Nanobody mutations against ribosome hibernation promoting factor

The target is ribosome hibernation promoting factor from Verrucomicrobiota, possibly a single domain of it: MKDRTNDIIISGHNLDLTKALKSMVIEKVSKLFEHENHIIRIRVELSTRQSNHVKEHLAKGLVEIKGKDLVANVSSEDLYKSIDLLETKLDRMLRRRSRLRVLKRKQPHSLDIPAEIPKVQSA

The starting nanobody, numbered sequentially along its chain, is: QVQLQESGGGLVQAGGSLRLSCAASGSTIGGNPVGWYRQAPGKQREFVAISPKGREYYAGSVKGRFTISRDNAKNTVYLQMNSLEPEDTAVYYCNVELGGKDYWGQGTQVTVSA

Predicted starting complex, target first:
């Protein structure tokens, strides 16, 4: 497995970005490179926000990828949960993007307007 | 100031099990995040497991084989390691986050022979 650790940029705002926290983020988001070889870099920003007497833990991910970048934001009551949710959300977005690219390649003409709705049959 | 002391490491054959302990002193670990990390020769210290507030998160390479737990009455963190592989050979470090700071133990050696 290719080590992409240098392509993961982690920053923190309103929190102490410890070595332990960085290590977890790296482990979680490293798997995303396995789904898509066109990823240039992943940027993760962790932060906290106090709102209505509730402390929110925010995680923002930016996947720099050939074409249009992907951005996800999550929040929860627990920073580690937010990191896990962020990975899950980015993974889902990457898988959906990959399926749509494959679908367009297999059926380039199926994205054209069919002649008639009830009588148009795709092969 | 919290002080952490790992124990339970040793030599074990592949497929075997070990249970690591991390005794905390000087401060209670309470509901604070606790975790395990490891460092193999020539490599960087890497994440193994963390338990904040009763949830558990694992590195993909150990998920299903390792279990983190804690006993707050004994102020102690555990790592149950099953189905050990030679690739699990490393010094294992306990970590507790208190007041936004990492506290680390001195580590315990785990060696898994083929």
């Amino acid at each position: 497995m290719k080590d992409r650790t240098n392509d993961i940029i982690i920053s923190g705002h309103n929190l102490d970005l410890t070595k332990a926290l960085k290590s977890m983020v790296i482990e979680k988001v490293s798997k995303l490179f396995e789904h898509e070889n066109h990823i240039i870099r992943i940027r993760v920003e962790l932060s906290t926000r106090q709102s209505n007497h509730v402390k929110e833990h925010l995680a923002k991910g930016l996947v720099e990828i050939k074409g249009k970048d992907l951005v996800a934001n999550v929040s929860s009551e627990d920073l580690y949960k937010s990191i896990d949710l962020l990975e899950t959300k980015l993974d889902r977005m990457l898988r959906r993007r990959s399926r749509l690219r494959v679908l367009k390649r297999k059926q380039p003409h199926s994205l054209d307007i069919p002649a008639e709705i009830p009588k148009v049959q795709s092969a | 100031q919290v002080q952490l002391q790992e124990s339970g490491g040793g030599l074990v054959q592949a497929g075997g099990s070990l249970r690591l302990s991390c005794a905390a002193s000087g401060s209670t670990i309470g509901g604070n995040p606790v975790g395990w990390y490891r460092q193999a020769p020539g490599k960087q210290r890497e994440f193994v497991a963390i338990s904040p507030k009763g949830r558990e998160y694992y590195a993909g390479s150990v998920k299903g084989r390792f279990t983190i737990s804690r006993d707050n009455a004994k102020n102690t963190v555990y790592l149950q390691m099953n189905s050990l592989e030679p690739e699990d050979t490393a010094v294992y470090y306990c970590n507790v986050e208190l007041g936004g700071k990492d506290y680390w133990g001195q580590g315990t050696q785990v060696t898994v022979s083929a």

All structures and binding effects here are computed, and only experiments could confirm them.

Candidate 1. With p.Asn95Ser and p.Asp102Ser in CDR3, the nanobody is expected to be a much weaker binder. In the parent, binder Asn95 only grazes target Ala20, while binder Asp102 hydrogen-bonds to target Thr18 and the backbone of Lys19 and Ala20. The candidate has no reliable pose. Serine may be too short to replace that carboxylate, though neither mutation is tested alone.

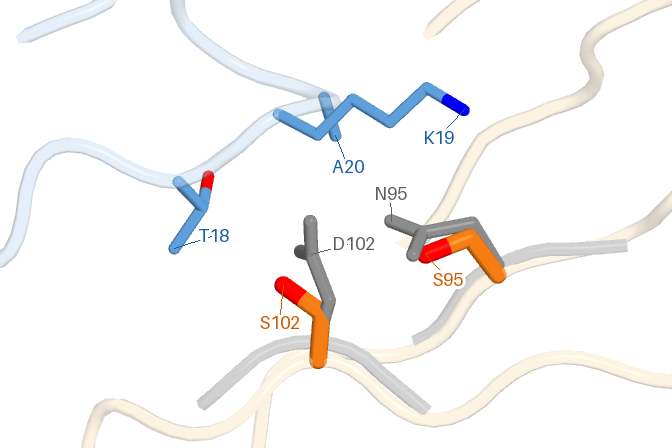
p.Asp102Ser and p.Asn95Ser, overlaid on the parent's pose, with old side chains gray, new ones orange and target Thr18, Lys19 and Ala20 blue. In every panel, a dashed line is a polar contact in that particular model; some don't hold up in repeat predictions, and the text doesn't count them.

Candidate 2. The predicted effect of p.Arg55Lys in CDR2 with p.Glu97Ala in CDR3 is strongly negative. Binder Arg55 lies near the like charge of target Lys81, and binder Glu97 hydrogen-bonds to target Tyr80. Lysine keeps the positive charge and alanine cannot make that bond, which may be why no dependable complex emerges.

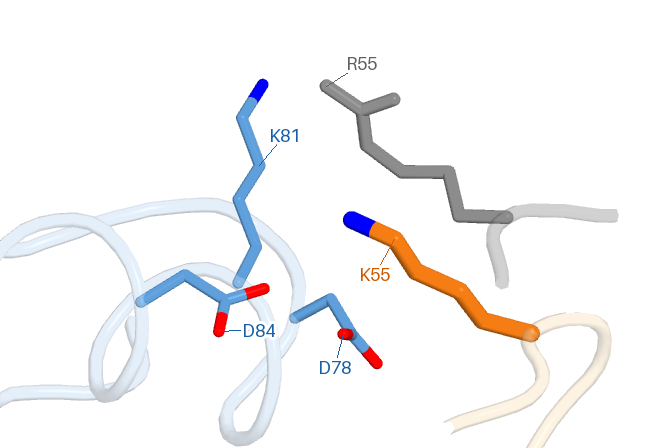
p.Arg55Lys near target Asp78, Lys81 and Asp84.

Candidate 3. Combining p.Arg55Glu and p.Tyr58Lys in CDR2 gives a far poorer predicted binder, with an uncertain placement. Glutamate should relieve the repulsion from target Lys81, but it brings an acid toward target Asp78. Binder Tyr58 brushes target Lys28, which a lysine might repel. Either mutation could be responsible.

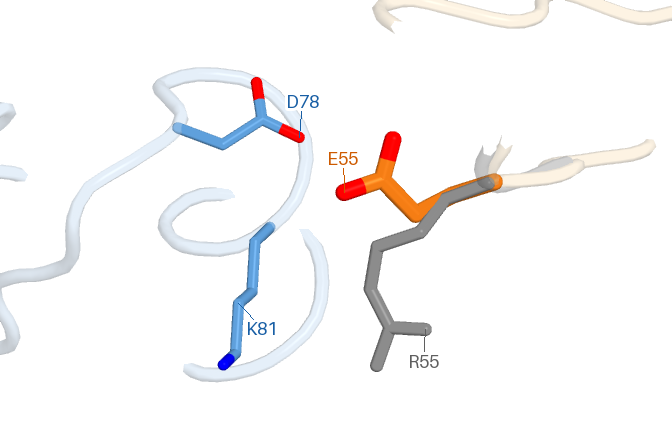
p.Arg55Glu overlaid on the parent's pose, beside target Asp78 and Lys81.

Candidate 4. The pair p.Arg55Gly and p.Lys101Arg is predicted to be beneficial. Binder Gly55 makes no lasting contact, so the like-charge pairing with target Lys81 disappears. In CDR3, binder Arg101 just reaches target Thr18, whereas the lysine had no steady partner. Relief of repulsion is a plausible cause, although the two effects are not separated. This candidate becomes the parent.

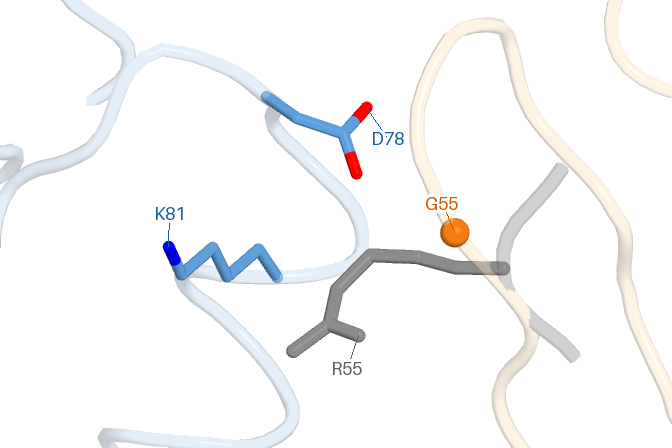
p.Arg55Gly beside target Asp78 and Lys81.

Candidate 5. In CDR1, p.Gly30Ser is predicted to be neutral. Neither glycine nor serine holds a contact with the target, so the added hydroxyl apparently has nothing to act on. The parent is kept.

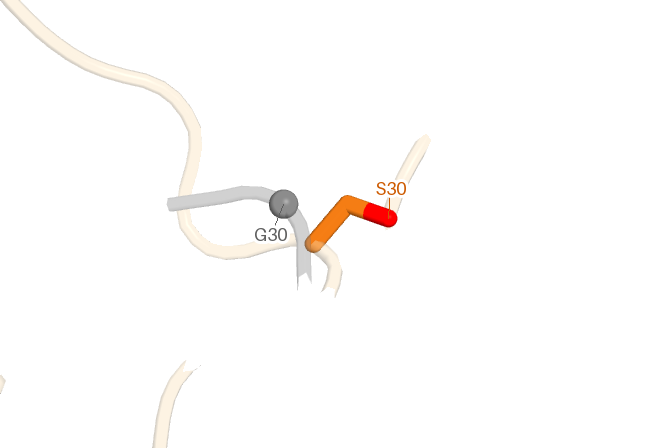
p.Gly30Ser, with no target residue close enough to draw.

Candidate 6. The CDR2 mutation p.Ala59Gly yields a better predicted binder. Binder Ala59 packs against target Glu27, while glycine hardly meets it, and binder framework Glu46 now comes near that same acid. Less packing and a new like-charge pairing do not explain a gain; perhaps glycine lets the neighboring backbone settle better. The mutation is carried forward.

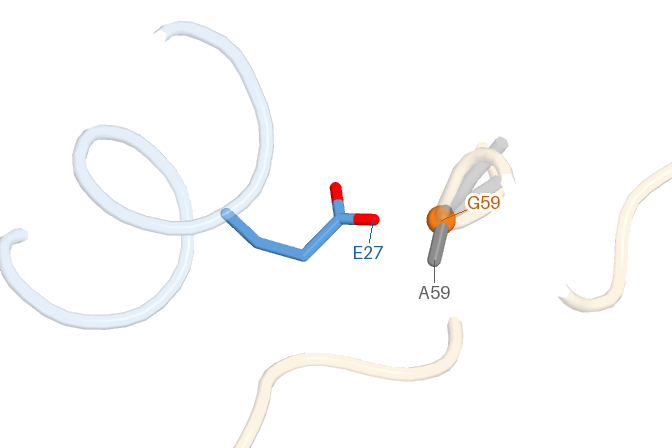
p.Ala59Gly next to target Glu27.

Candidate 7. Together, p.Glu97Thr and p.Gly100Asp in CDR3 are predicted to be highly deleterious, and the pose becomes unreliable. In the current parent, binder Glu97 hydrogen-bonds to both target Thr18 and Tyr80, a span that threonine is probably too short to cover. Binder Gly100 lightly touches target Asp16 and Thr18, so aspartate there could also set two acids against each other.

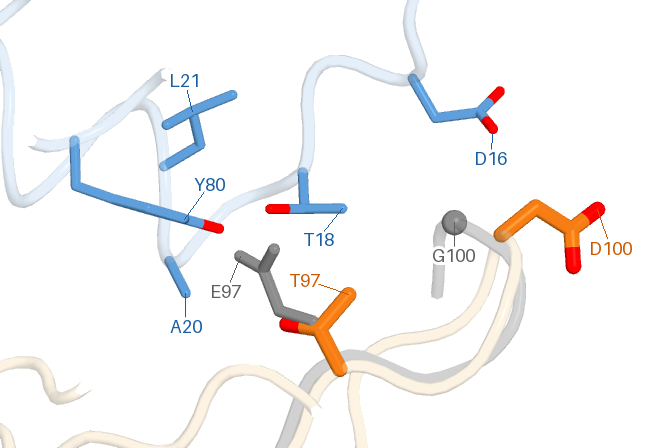
p.Glu97Thr and p.Gly100Asp overlaid on the parent's pose, with target Asp16, Thr18 and Tyr80.

Candidate 8. Carrying only p.Tyr57Gln in CDR2, this candidate is expected to be a much weaker binder. Binder Tyr57 hydrogen-bonds to target Asp78 and lies against target Tyr80, Lys81 and Asp84. With glutamine, the nanobody cannot be placed with confidence. Glutamine can still form hydrogen bonds, which suggests that the broad aromatic ring is what this surface needs.

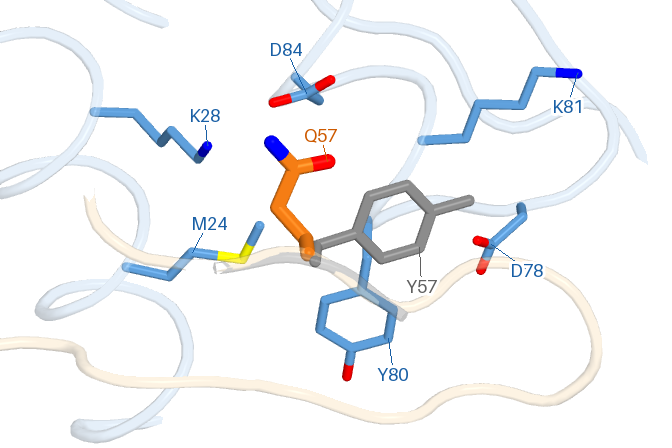
p.Tyr57Gln overlaid on the parent's pose, among target Asp78, Tyr80, Lys81 and Asp84.

Candidate 9. For p.Asp102Glu in CDR3, the predicted effect is strongly negative. Binder Glu102 still bonds to the backbone of target Lys19 and Ala20 and rests on target Thr18, but it loses aspartate's hydrogen bond to Thr18 and its packing on Ala20. The charge is unchanged, so one extra methylene appears to spoil a close fit at the start of this target helix.

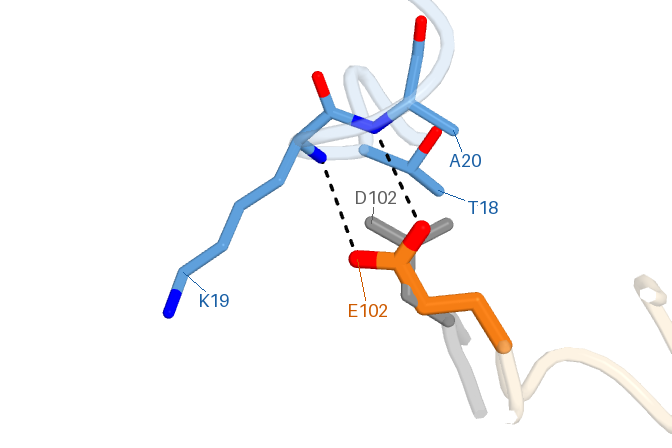
p.Asp102Glu against target Thr18, Lys19 and Ala20.

Candidate 10. Introducing p.Asn95Trp and p.Gly99Phe into CDR3 makes a far poorer predicted binder. Binder Trp95 packs on target Ala20, which asparagine only skimmed, while position 99 has no steady contact before or after. Meanwhile binder Asp102 loses its hydrogen bond to target Thr18 and its packing on Thr18 and Ala20. The added bulk seems to displace a more valuable contact.

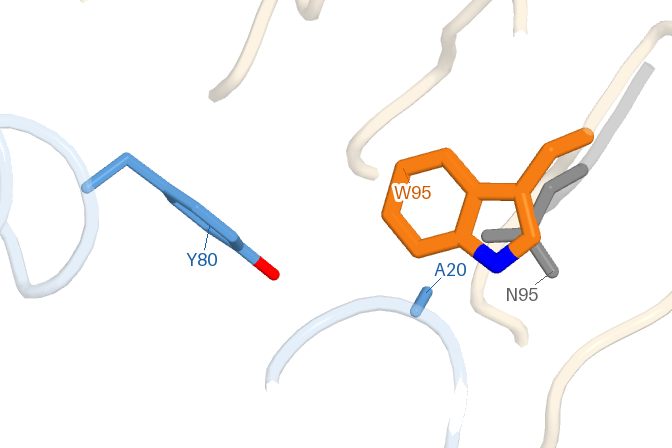
p.Asn95Trp with target Ala20 and Tyr80.

Candidate 11. The mutations p.Pro33Phe in CDR1 and p.Tyr58Lys in CDR2 are predicted to be severely deleterious. In the parent, binder Pro33 sits against target Tyr80, and binder Tyr58 now has a backbone hydrogen bond to target Lys28. No trustworthy pose remains. Phenylalanine may crowd Tyr80, but the lysine, shared with candidate 3, is also suspect.

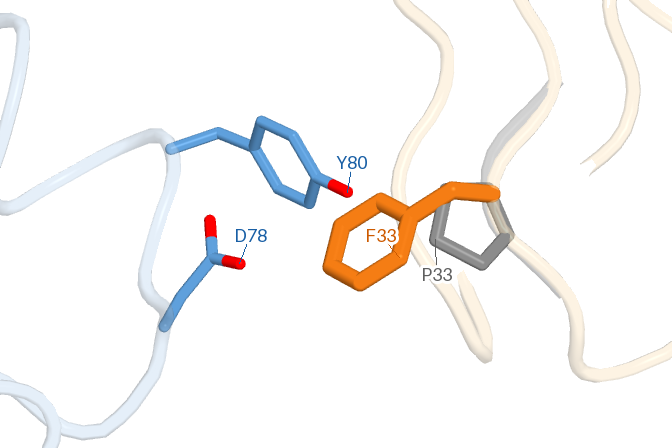
p.Pro33Phe overlaid on the parent's pose, near target Asp78 and Tyr80.

Candidate 12. A nanobody with p.Pro33Val and p.Glu97Trp is expected to be a far weaker binder, and its position on the target is unresolved. Both original residues contact target Tyr80. Valine lacks proline's rigid ring, and tryptophan puts bulk in place of the carboxylate that bonds to target Thr18 and Tyr80. Their separate costs are unknown.

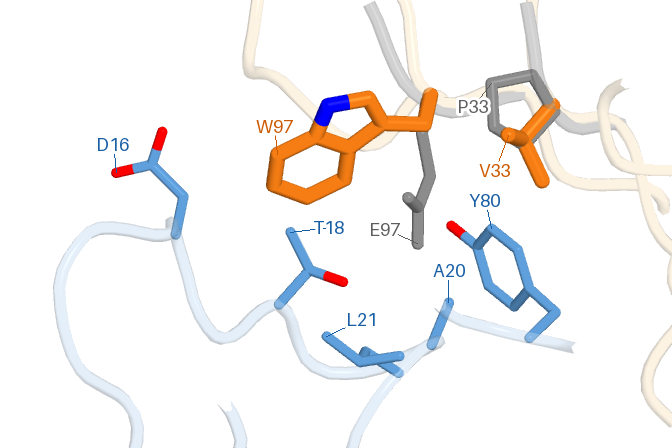
p.Glu97Trp and p.Pro33Val overlaid on the parent's pose, with target Thr18, Ala20 and Tyr80.

Candidate 13. In CDR3, p.Leu98Ile with p.Arg101Lys has essentially no predicted effect. Binder position 98 has no lasting target contact with either side chain, and restoring Lys101 removes only a glancing touch on target Thr18. This hints that the gain in candidate 4 came mainly from p.Arg55Gly. The parent retains Leu98 and Arg101.

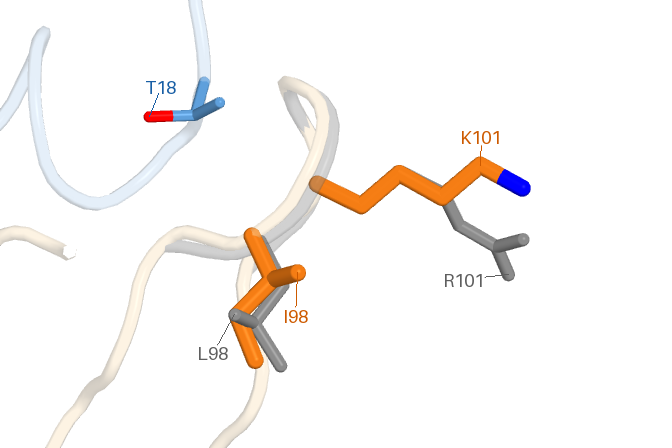
p.Arg101Lys and p.Leu98Ile, shown with target Thr18.

Candidate 14. Pairing p.Tyr57Arg with p.Glu97His has a large negative predicted effect and leaves no credible pose. Arginine removes the binder ring that covers target Tyr80, Lys81 and Asp84, and it could repel Lys81. Histidine replaces the acid that bonds to target Thr18 and Tyr80. Candidate 8 suggests that losing the tyrosine could suffice.

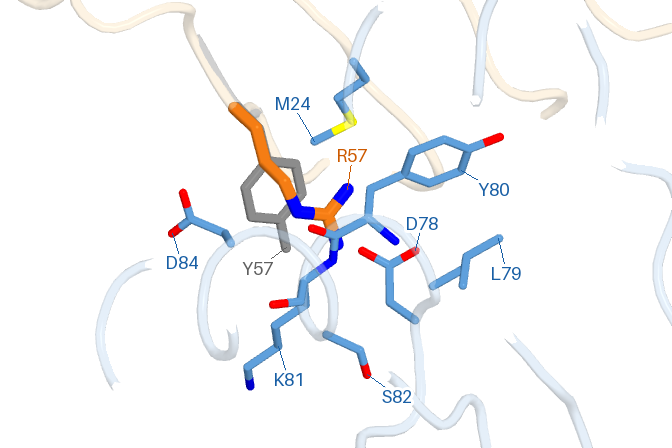
p.Tyr57Arg overlaid on the parent's pose, among target Asp78, Tyr80, Lys81 and Asp84.

Candidate 15. With p.Pro52His and p.Lys53Asn in CDR2, the nanobody is expected to be a stronger binder. Binder His52 keeps proline's packing on target Asp78 and Tyr80 and adds a hydrogen bond to Asp78. Binder Asn53 bonds to Asp78 too, where lysine had no steady contact, while binder Tyr57 gives up its own bond to that residue. The new donors probably suit the carboxylate better, though neither can be credited alone. Both pass into the parent.

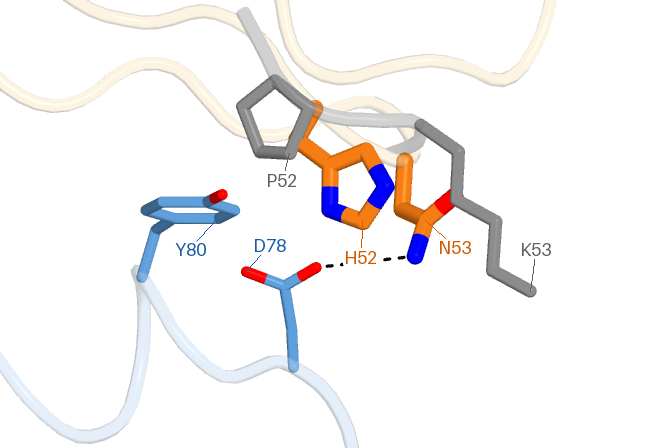
p.Pro52His and p.Lys53Asn beside target Asp78 and Tyr80.

Candidate 16. The combination of p.Gly59Asn and p.Glu97Asp is predicted to be strongly deleterious, with no well-defined pose. Asparagine adds bulk where binder Gly59 just meets target Glu27. Aspartate keeps the charge of binder Glu97 but may fall short of target Tyr80, its hydrogen-bond partner in this parent.

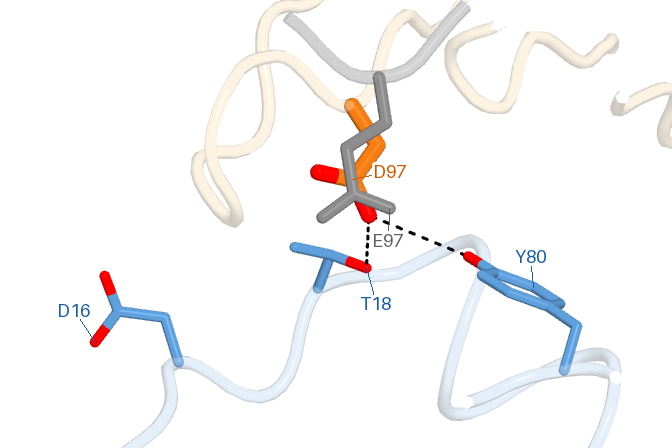
p.Glu97Asp with target Asp16, Thr18 and Tyr80.

Candidate 17. A much poorer predicted binder results from p.Asn53Arg and p.Gly59Lys. Binder Asn53 bonds to target Asp78, and binder Gly59 lies at the edge of target Glu27. Both new charges look complementary to these acids, yet no convincing complex is modelled. The long side chains may not fit, consistent with glycine outperforming even alanine at position 59. The parent stands.

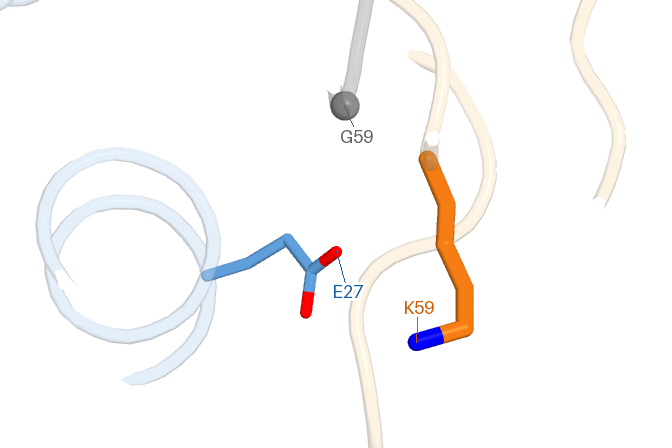
p.Gly59Lys next to target Glu27.

The best design is candidate 15, a far better predicted binder than the start, with a confidently modelled interface. It carries p.Pro52His, p.Lys53Asn, p.Arg55Gly, p.Ala59Gly and p.Lys101Arg.

Its sequence is: QVQLQESGGGLVQAGGSLRLSCAASGSTIGGNPVGWYRQAPGKQREFVAISHNGGEYYGGSVKGRFTISRDNAKNTVYLQMNSLEPEDTAVYYCNVELGGRDYWGQGTQVTVSA

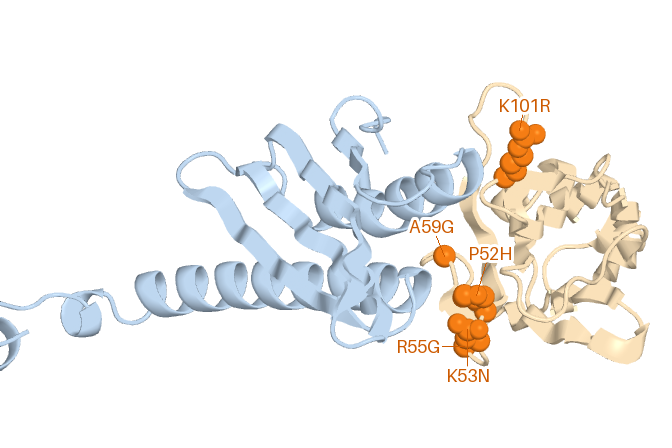
The whole final complex, with the target pale blue, the binder pale orange and side chains that differ from the start as orange spheres.

Against this target, the predictions favor a binder that holds two neighboring patches. Around target Thr18, Lys19 and Ala20, they favor aspartate at binder position 102, where even glutamate fits poorly. Around target Asp78, Tyr80, Lys81 and Asp84, they favor an aromatic Tyr57 and the hydrogen-bond donors His52 and Asn53 as a pair. Binder Glu97 and Pro33 also engage target Tyr80 and appear worth keeping, although each is only ever replaced alongside another mutation.

The target helix from Ala20 to Lys28 is held by binder Tyr37, Phe47, Ile50 and Trp104, whose hydrophobic side chains are untested here, and by backbone hydrogen bonds from binder positions 45, 47, 58 and 60. Nearby, the predictions favor glycine at 59, and probably at 55 as well. They argue against added bulk in CDR3, a positive charge facing target Lys81 or Lys28, and long basic side chains at both 53 and 59, however well their charges seem to match the target's acids.